Redesigning a nanobody against a DUF2829 protein

The target is a DUF2829 domain-containing protein from Bacteroidales: MKSERAEAYINANEMDAAYLVDKDGCGWAVIGIHQARKAVELAEQEAEERVYEKLTRWNDPKNRPPYGLWVLMKVFRIGGEPIYAGSFELGNVWVTEGGLVFTDDAENDDEYVVGWREIL

The starting nanobody, numbered sequentially along its chain, is: QVQLQESGGGLVQAGGSLRLSCAASERLSEKDAMGWFRQGPGKEREFAAAILGGVGYPYYADSVKGRFTISRDNDKNTVYLQMNSLKPDDTAVYYCAAGGFKSGRLLGDEGSFNYWGQGTQVTVSS

Backbone model:
Amino acid sequence: MKSERAEAYINANEMDAAYLVDKDGCGWAVIGIHQARKAVELAEQEAEERVYEKLTRWNDPKNRPPYGLWVLMKVFRIGGEPIYAGSFELGNVWVTEGGLVFTDDAENDDEYVVGWREIL
Amino acid sequence: QVQLQESGGGLVQAGGSLRLSCAASERLSEKDAMGWFRQGPGKEREFAAAILGGVGYPYYADSVKGRFTISRDNDKNTVYLQMNSLKPDDTAVYYCAAGGFKSGRLLGDEGSFNYWGQGTQVTVSS
Repeated sequence: MKSERAEAYINANEMDAAYLVDKDGCGWAVIGIHQARKAVELAEQEAEERVYEKLTRWNDPKNRPPYGLWVLMKVFRIGGEPIYAGSFELGNVWVTEGGLVFTDDAENDDEYVVGWREIL
Repeated sequence: QVQLQESGGGLVQAGGSLRLSCAASERLSEKDAMGWFRQGPGKEREFAAAILGGVGYPYYADSVKGRFTISRDNDKNTVYLQMNSLKPDDTAVYYCAAGGFKSGRLLGDEGSFNYWGQGTQVTVSS
């Protein structure tokens, strides 16, 4: 099951499940329709949260994108965090559309990449 | 203080090749940039190529892209400019430049370079 929340909910309600038994004595565990609807709701919420997180979350620059992938990058500078479009390139540098270059060493720079994300 | 020594300039026919070298007097770090600028007759000095870091991120002016290749040998503290398919318009004094690169800058900006060589003449005959 792709949703951990839905699976955990189903497992936690197992003791309250009714059983169907066929003519040969084989049983199937069942759940109530309200429990089934709740499990679906949890799975839907989890999927929506995962999509929202991917669309809005800034990735840690230490987890670099593939070389050349077009991304949004957020840069720290005094007075703000401007956002640039660009890519991470061979030589371990971030290069913006406008040609600005940021090295992969935030300790020694006044401006440095603090996050990135795919352009979806 | 870094001193830069260019070599490899000379006279070449159009379509020919030259390789310029620039040796630095001190070991340069992976955060240092080295590059080449050139000044043609009656023109302002213009960016040609630069390389950043030990593995090297190369950056080229549009006028030389695809014809020139910059490379760096960190063991020798030397940057090279391989110039192929030379044109008369490439005639210029070529200056080696080096400096500690700061993030958020254009790699081809003259202001990013603190040290300059004396220049080597490249002449491309028609």

Every effect reported here rests on a model's assessment of a predicted interface, so neither structures nor outcomes are measured.

What does L52I/G56L/Y57E/G104R do? In the binder's CDR2 loop, Leu52 and Gly56 graze the target and Tyr57 rests on target Glu89, Val93 and Val95, while Gly104 in CDR3 shares a backbone hydrogen bond with target Val101. The variant ranks far lower, and the model cannot place it reliably. A glutamate beside target Glu89 may be repelled, and arginine may crowd the backbone pairing.

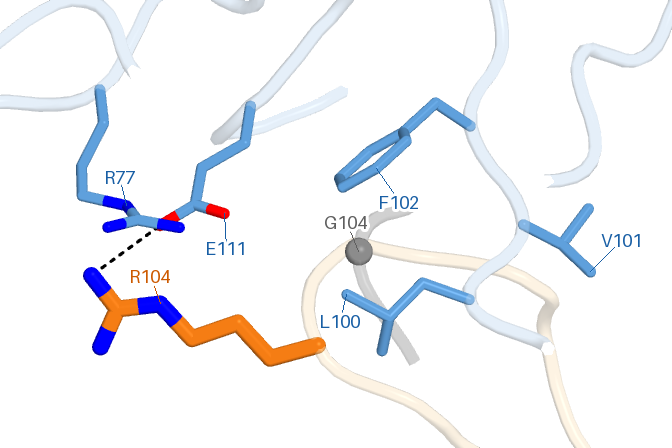
G104R near target Leu100, Val101 and Phe102, with the old side chain gray, the new one orange and target residues blue. Only one of the repeated predictions is pictured each time, with dashes for its possible hydrogen bonds; the text follows the consensus of the predictions, so the two can differ.

How does V55E/Y57F/R105F fare? Alongside Tyr57, it replaces binder Val55, which has no stable contact, and Arg105, whose backbone bonds to target Val101. It ranks higher and becomes the parent sequence. Glu55 reaches target Leu90, Phe57 retains only the Glu89 contact, and Phe105 keeps the backbone bond. Binder Leu52 settles against target Val101 and Ser103 bonds to the backbone of target Glu111, though Lys31 loses its salt bridge to target Asp105. The added contacts may outweigh the losses, but no single substitution can take the credit.

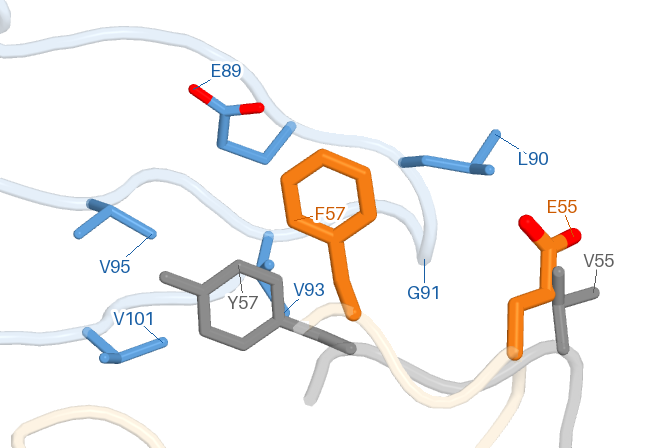
Y57F and V55E beside target Glu89, Leu90 and Val93.

What about F57Y/S103R/F105Y/L106I? Binder Ser103 bonds to the backbone of target Thr103 and Glu111, and Leu106 lies against target Gly99 and Leu100. The set is predicted to be strongly deleterious, leaving no dependable binding mode. Arginine probably cannot fit where serine's short hydroxyl reaches the target backbone.

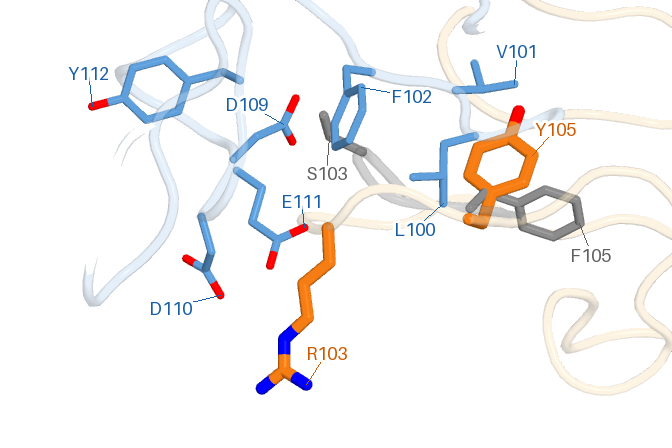
S103R and F105Y near target Val101, Asp109 and Glu111.

Where does F57Y/G104Y/F105W/L106N land? It alters the binder's contact with target Glu89 and the CDR3 stretch along target Gly99 to Val101. It ranks far below the parent sequence, with its placement uncertain. Tyrosine may obstruct the close approach glycine allows, and polar asparagine may pack less well than leucine.

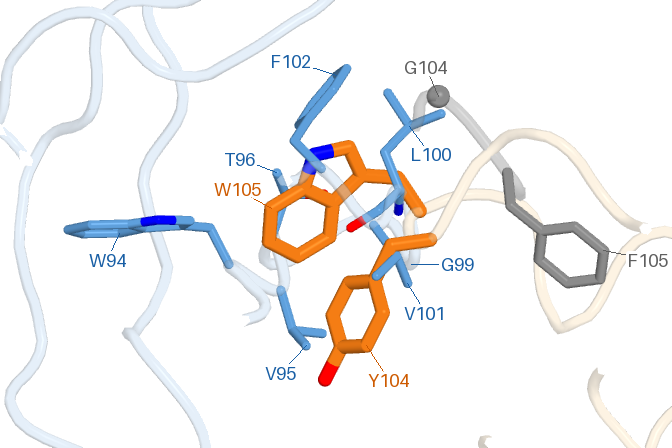
G104Y and F105W overlaid on the parent pose, by target Leu100 and Val101.

What follows from F57P/Y59S/S103R/F105W? Binder Phe57 and Tyr59 touch target Glu89 and Val95 respectively, while Ser103 and Phe105 bond to the target backbone. Predicted binding diminishes sharply, and no convincing complex emerges. Removing both CDR2 rings plausibly costs packing, on top of any crowding at position 103.

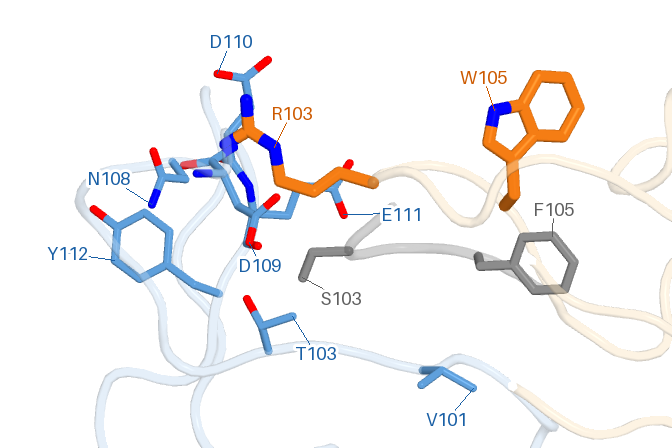
S103R and F105W overlaid on the parent pose, by target Val101, Thr103 and Asp109.

How does the interface respond to S103W/G104H/F105W? All three original residues hydrogen-bond to the target backbone. The design ranks much lower and has no reliable pose. Backbone bonds need the chains close together, which larger rings may prevent.

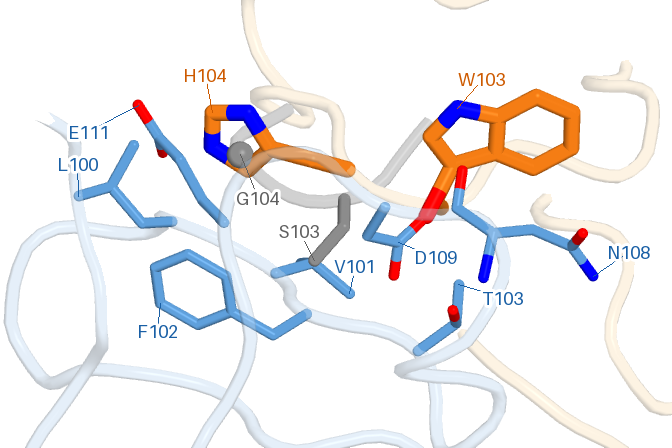
S103W and G104H near target Val101, Phe102 and Asp109.

And Y59S/F101H/S103D? Binder Tyr59 contacts target Val95, Phe101 covers target Val93, Val101 and Thr103, and Ser103 sits against target Asp109. This round is predicted to be highly deleterious, with the docking unresolved. Likely costs are poorer coverage of the valines and a negative charge near target Asp109 and Glu111.

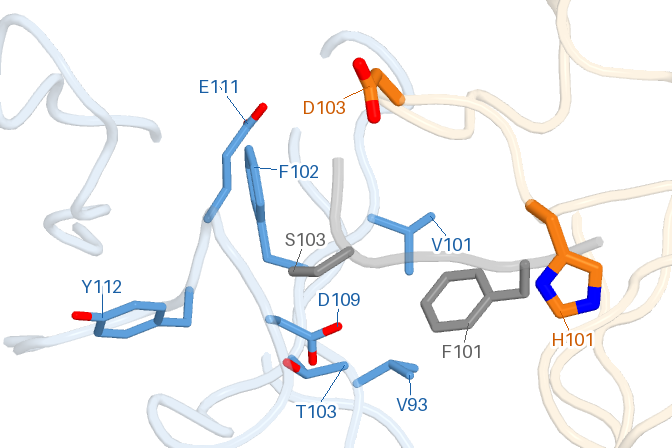
S103D and F101H overlaid on the parent pose, by target Val93, Val101 and Asp109.

What happens with L52V/S103Y/G104Y? Binder Leu52 leans on target Val93 and Val101, and Ser103 and Gly104 hold the target backbone. The variant falls far down the ranking and cannot be positioned with confidence. Valine may reach less far, while two tyrosines may overfill the space.

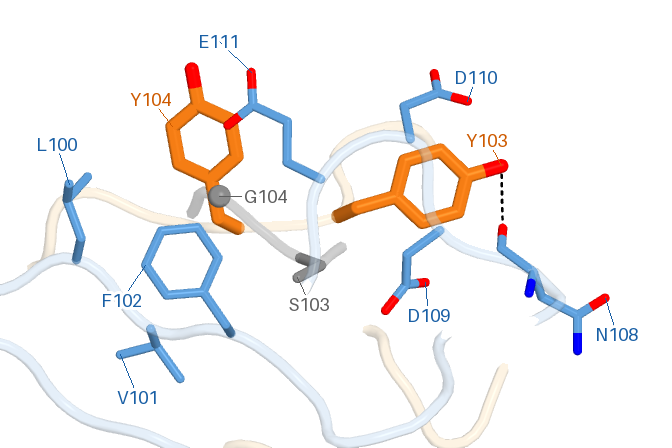
S103Y and G104Y near target Val101, Phe102 and Glu111.

What is the effect of E55D/F57Y/K102R/F105R? Binder Glu55 and Phe57 touch target Leu90 and Glu89, while Lys102 grazes target Val101 and Phe105 bonds to its backbone. The result ranks lower. Asp55 merely brushes target Gly91, Tyr57 regains target Val93 and Val95, Arg102 makes only glancing contacts, and Arg105 keeps the backbone bond. The binder also loses the Leu52 contact with target Val101 and the Ser103 bond to target Glu111. Aspartate may be too short to reach target Leu90, though that is only one possible cause.

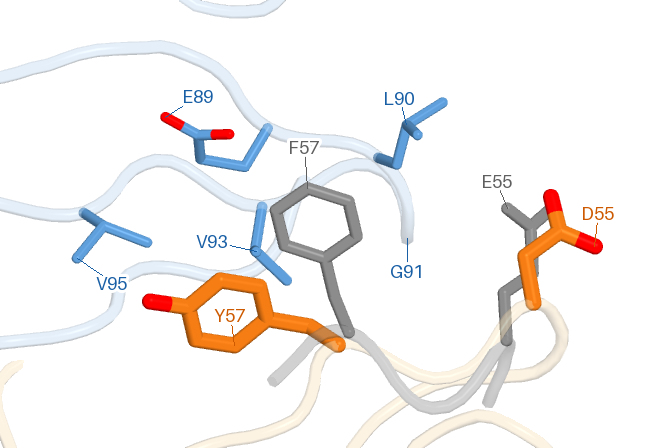
F57Y and E55D beside target Glu89, Leu90 and Gly91.

How does L52W/F57L/G104A compare? Binder Leu52 and Gly104 both meet target Val101, and Phe57 meets target Glu89. It is predicted to diminish binding greatly, and yields no trustworthy pose. Even alanine's methyl group may be too much at 104, although the bulky tryptophan could equally be responsible.

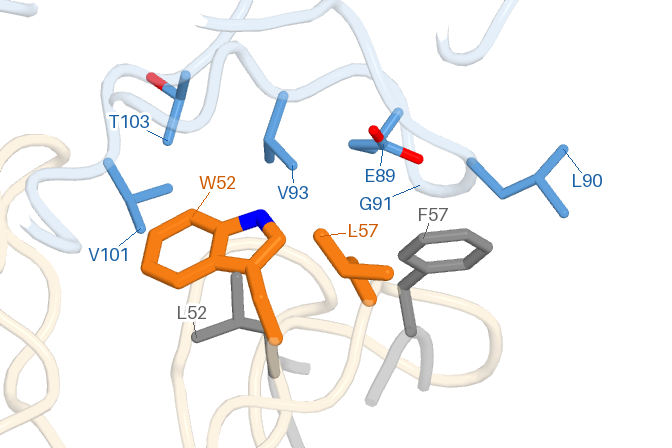
L52W and F57L near target Glu89, Val93 and Val101.

What comes of L52E/E55Y/S103L/G104D? Binder Leu52 and Glu55 cover target Val93, Val101 and Leu90, while the other two supply hydrogen bonds. It ranks far lower, without a settled orientation. Placing charges against valines and removing serine's hydroxyl are both plausible penalties.

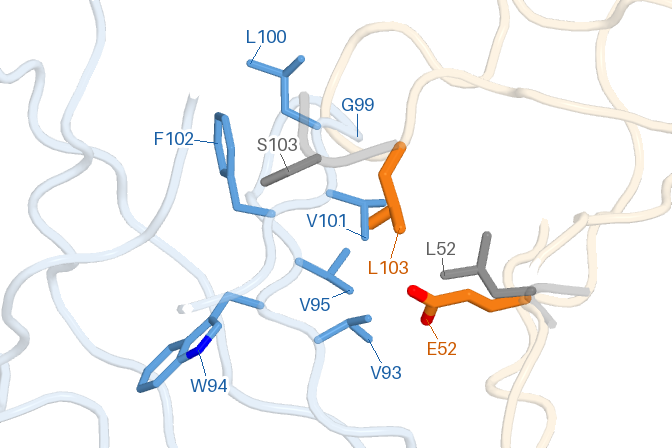
S103L and L52E overlaid on the parent pose, by target Val93, Val95 and Val101.

What does F101Y/K102R/S112E/F113Y change? Binder Phe101 lies on target Val93, Val101 and Thr103, Lys102 skims target Val101, and Ser112 and Phe113 make no lasting contact. The set is predicted to boost binding greatly and becomes the parent sequence. Tyr101 covers the same patch, Arg102 stays peripheral, and Glu112 and Tyr113 still do not engage. The new hydrogen bonds come from unchanged binder Tyr59, to the backbone of target Glu97, Gly98 and Gly99. The loops may have shifted subtly, but the substituted residues' own contacts do not explain the gain.

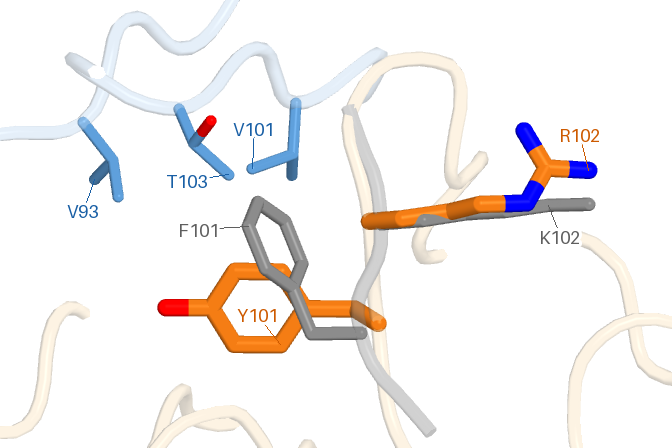
F101Y and K102R beside target Val93, Val101 and Thr103.

Where does E55F/Y59N/G104M rank? Binder Glu55 now rests on target Leu90 and Gly91, Tyr59 bonds to target Glu97 through Gly99, and Gly104 pairs with target Val101. It ranks far below the new parent sequence, with no reliable placement. Asparagine is probably too short to replace tyrosine's bonds, and methionine may hold the backbones apart.

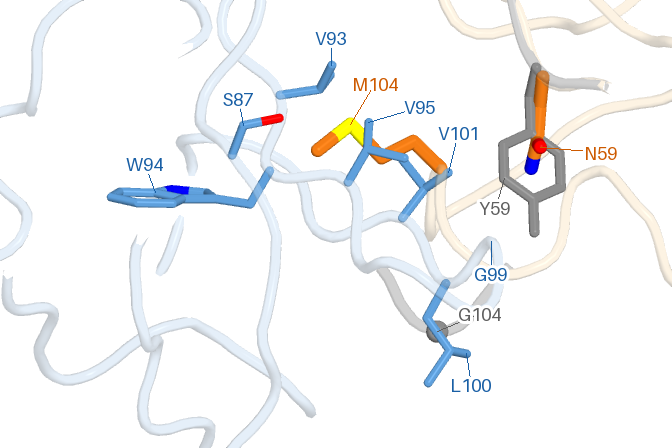
G104M and Y59N overlaid on the parent pose, by target Val95, Gly99 and Val101.

What about Y59R/Y101F/S103G/G104S? Binder Tyr101 covers target Val93, Val101 and Thr103, and the other three bond to the target backbone. The combination is predicted to be strongly deleterious, and the complex is left uncertain. Losing the hydroxyls of Tyr59 and Ser103 could undo much of the hydrogen bonding.

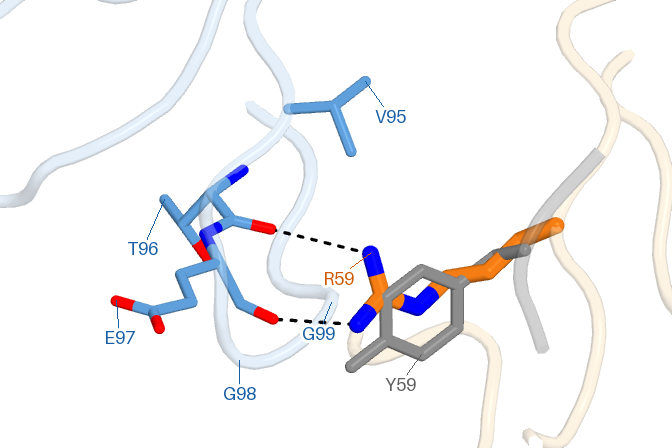
Y59R near target Glu97, Gly98 and Gly99.

What if E55V/F57Y/Y101F/F105R restores four starting residues? Binder Glu55 and Phe57 touch target Glu89 to Gly91 and Val95, while Tyr101 and Phe105 meet target Val101. The variant ranks much lower. Val55 touches target Gly91 but not Leu90, Phe101 keeps only target Val101, and Tyr59 loses its hydrogen bonds, although Tyr57 adds target Val93 and Arg105 retains the backbone bond. Binder Arg102, Glu112 and Tyr113 are still present, so they appear insufficient to sustain the gains alone.

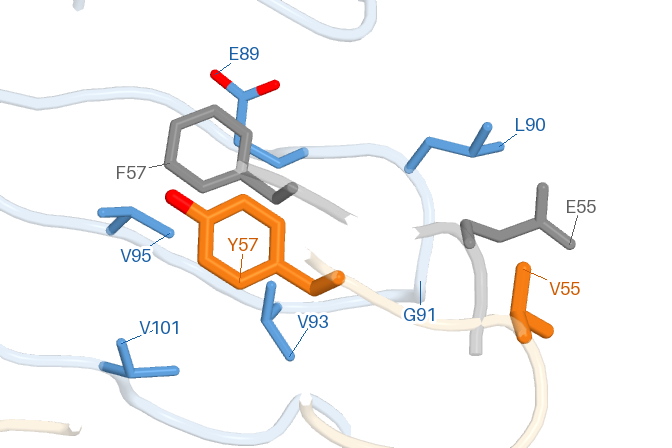
F57Y and E55V beside target Glu89, Leu90 and Gly91.

How does G104L/F105A/L107H fare? Binder Gly104 and Phe105 pair with the backbone of target Val101, while Leu107 bonds to target Gly99 and nestles against both target residues. Predicted binding diminishes steeply, with no dependable pose. Bulk at 104 and a more polar side chain at 107 may disrupt this pairing.

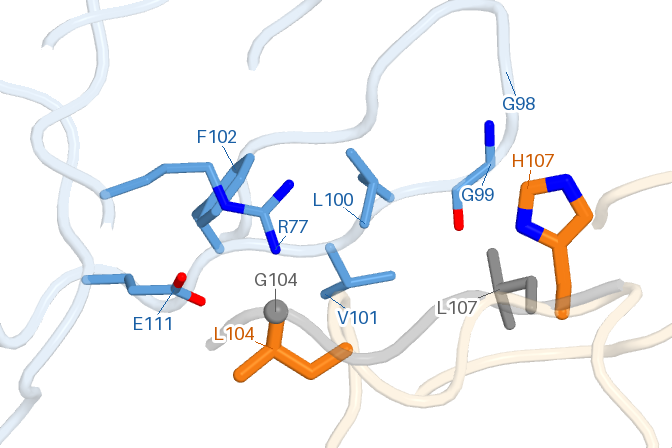
G104L and L107H overlaid on the parent pose, by target Gly99, Leu100 and Val101.

The best design carries V55E/Y57F/F101Y/K102R/R105F/S112E/F113Y and ranks far higher than the start, with a moderately confident predicted interface. Its sequence is: QVQLQESGGGLVQAGGSLRLSCAASERLSEKDAMGWFRQGPGKEREFAAAILGGEGFPYYADSVKGRFTISRDNDKNTVYLQMNSLKPDDTAVYYCAAGGYRSGFLLGDEGEYNYWGQGTQVTVSS

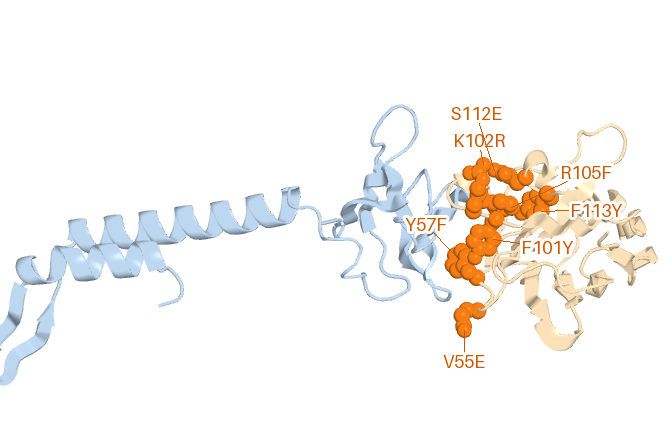
The final complex, with the target pale blue, the binder pale orange and side chains that differ from the start as orange spheres.

The predictions favor a CDR3 that pairs backbone to backbone with target Gly99 and Val101 through binder positions 104, 105 and 107. They favor glycine at 104, a small hydroxyl-bearing serine at 103, and leucines at 106 and 107 for nonpolar packing. Position 105 keeps its bond as either arginine or phenylalanine, with phenylalanine in the higher-ranked designs. Around this core, the preferred binder covers the target's valines with Leu52, Phe57 and Tyr101, reaches target Leu90 with Glu55, and bonds to the backbone of target Glu97 through Gly99 with Tyr59.

The predictions argue against bulk or charge at binder positions 103 and 104, and against replacing Leu52, Tyr59, Leu106 or Leu107. Every variant that alters any of these ranks far lower, though always with other substitutions alongside, so each individual preference remains an inference.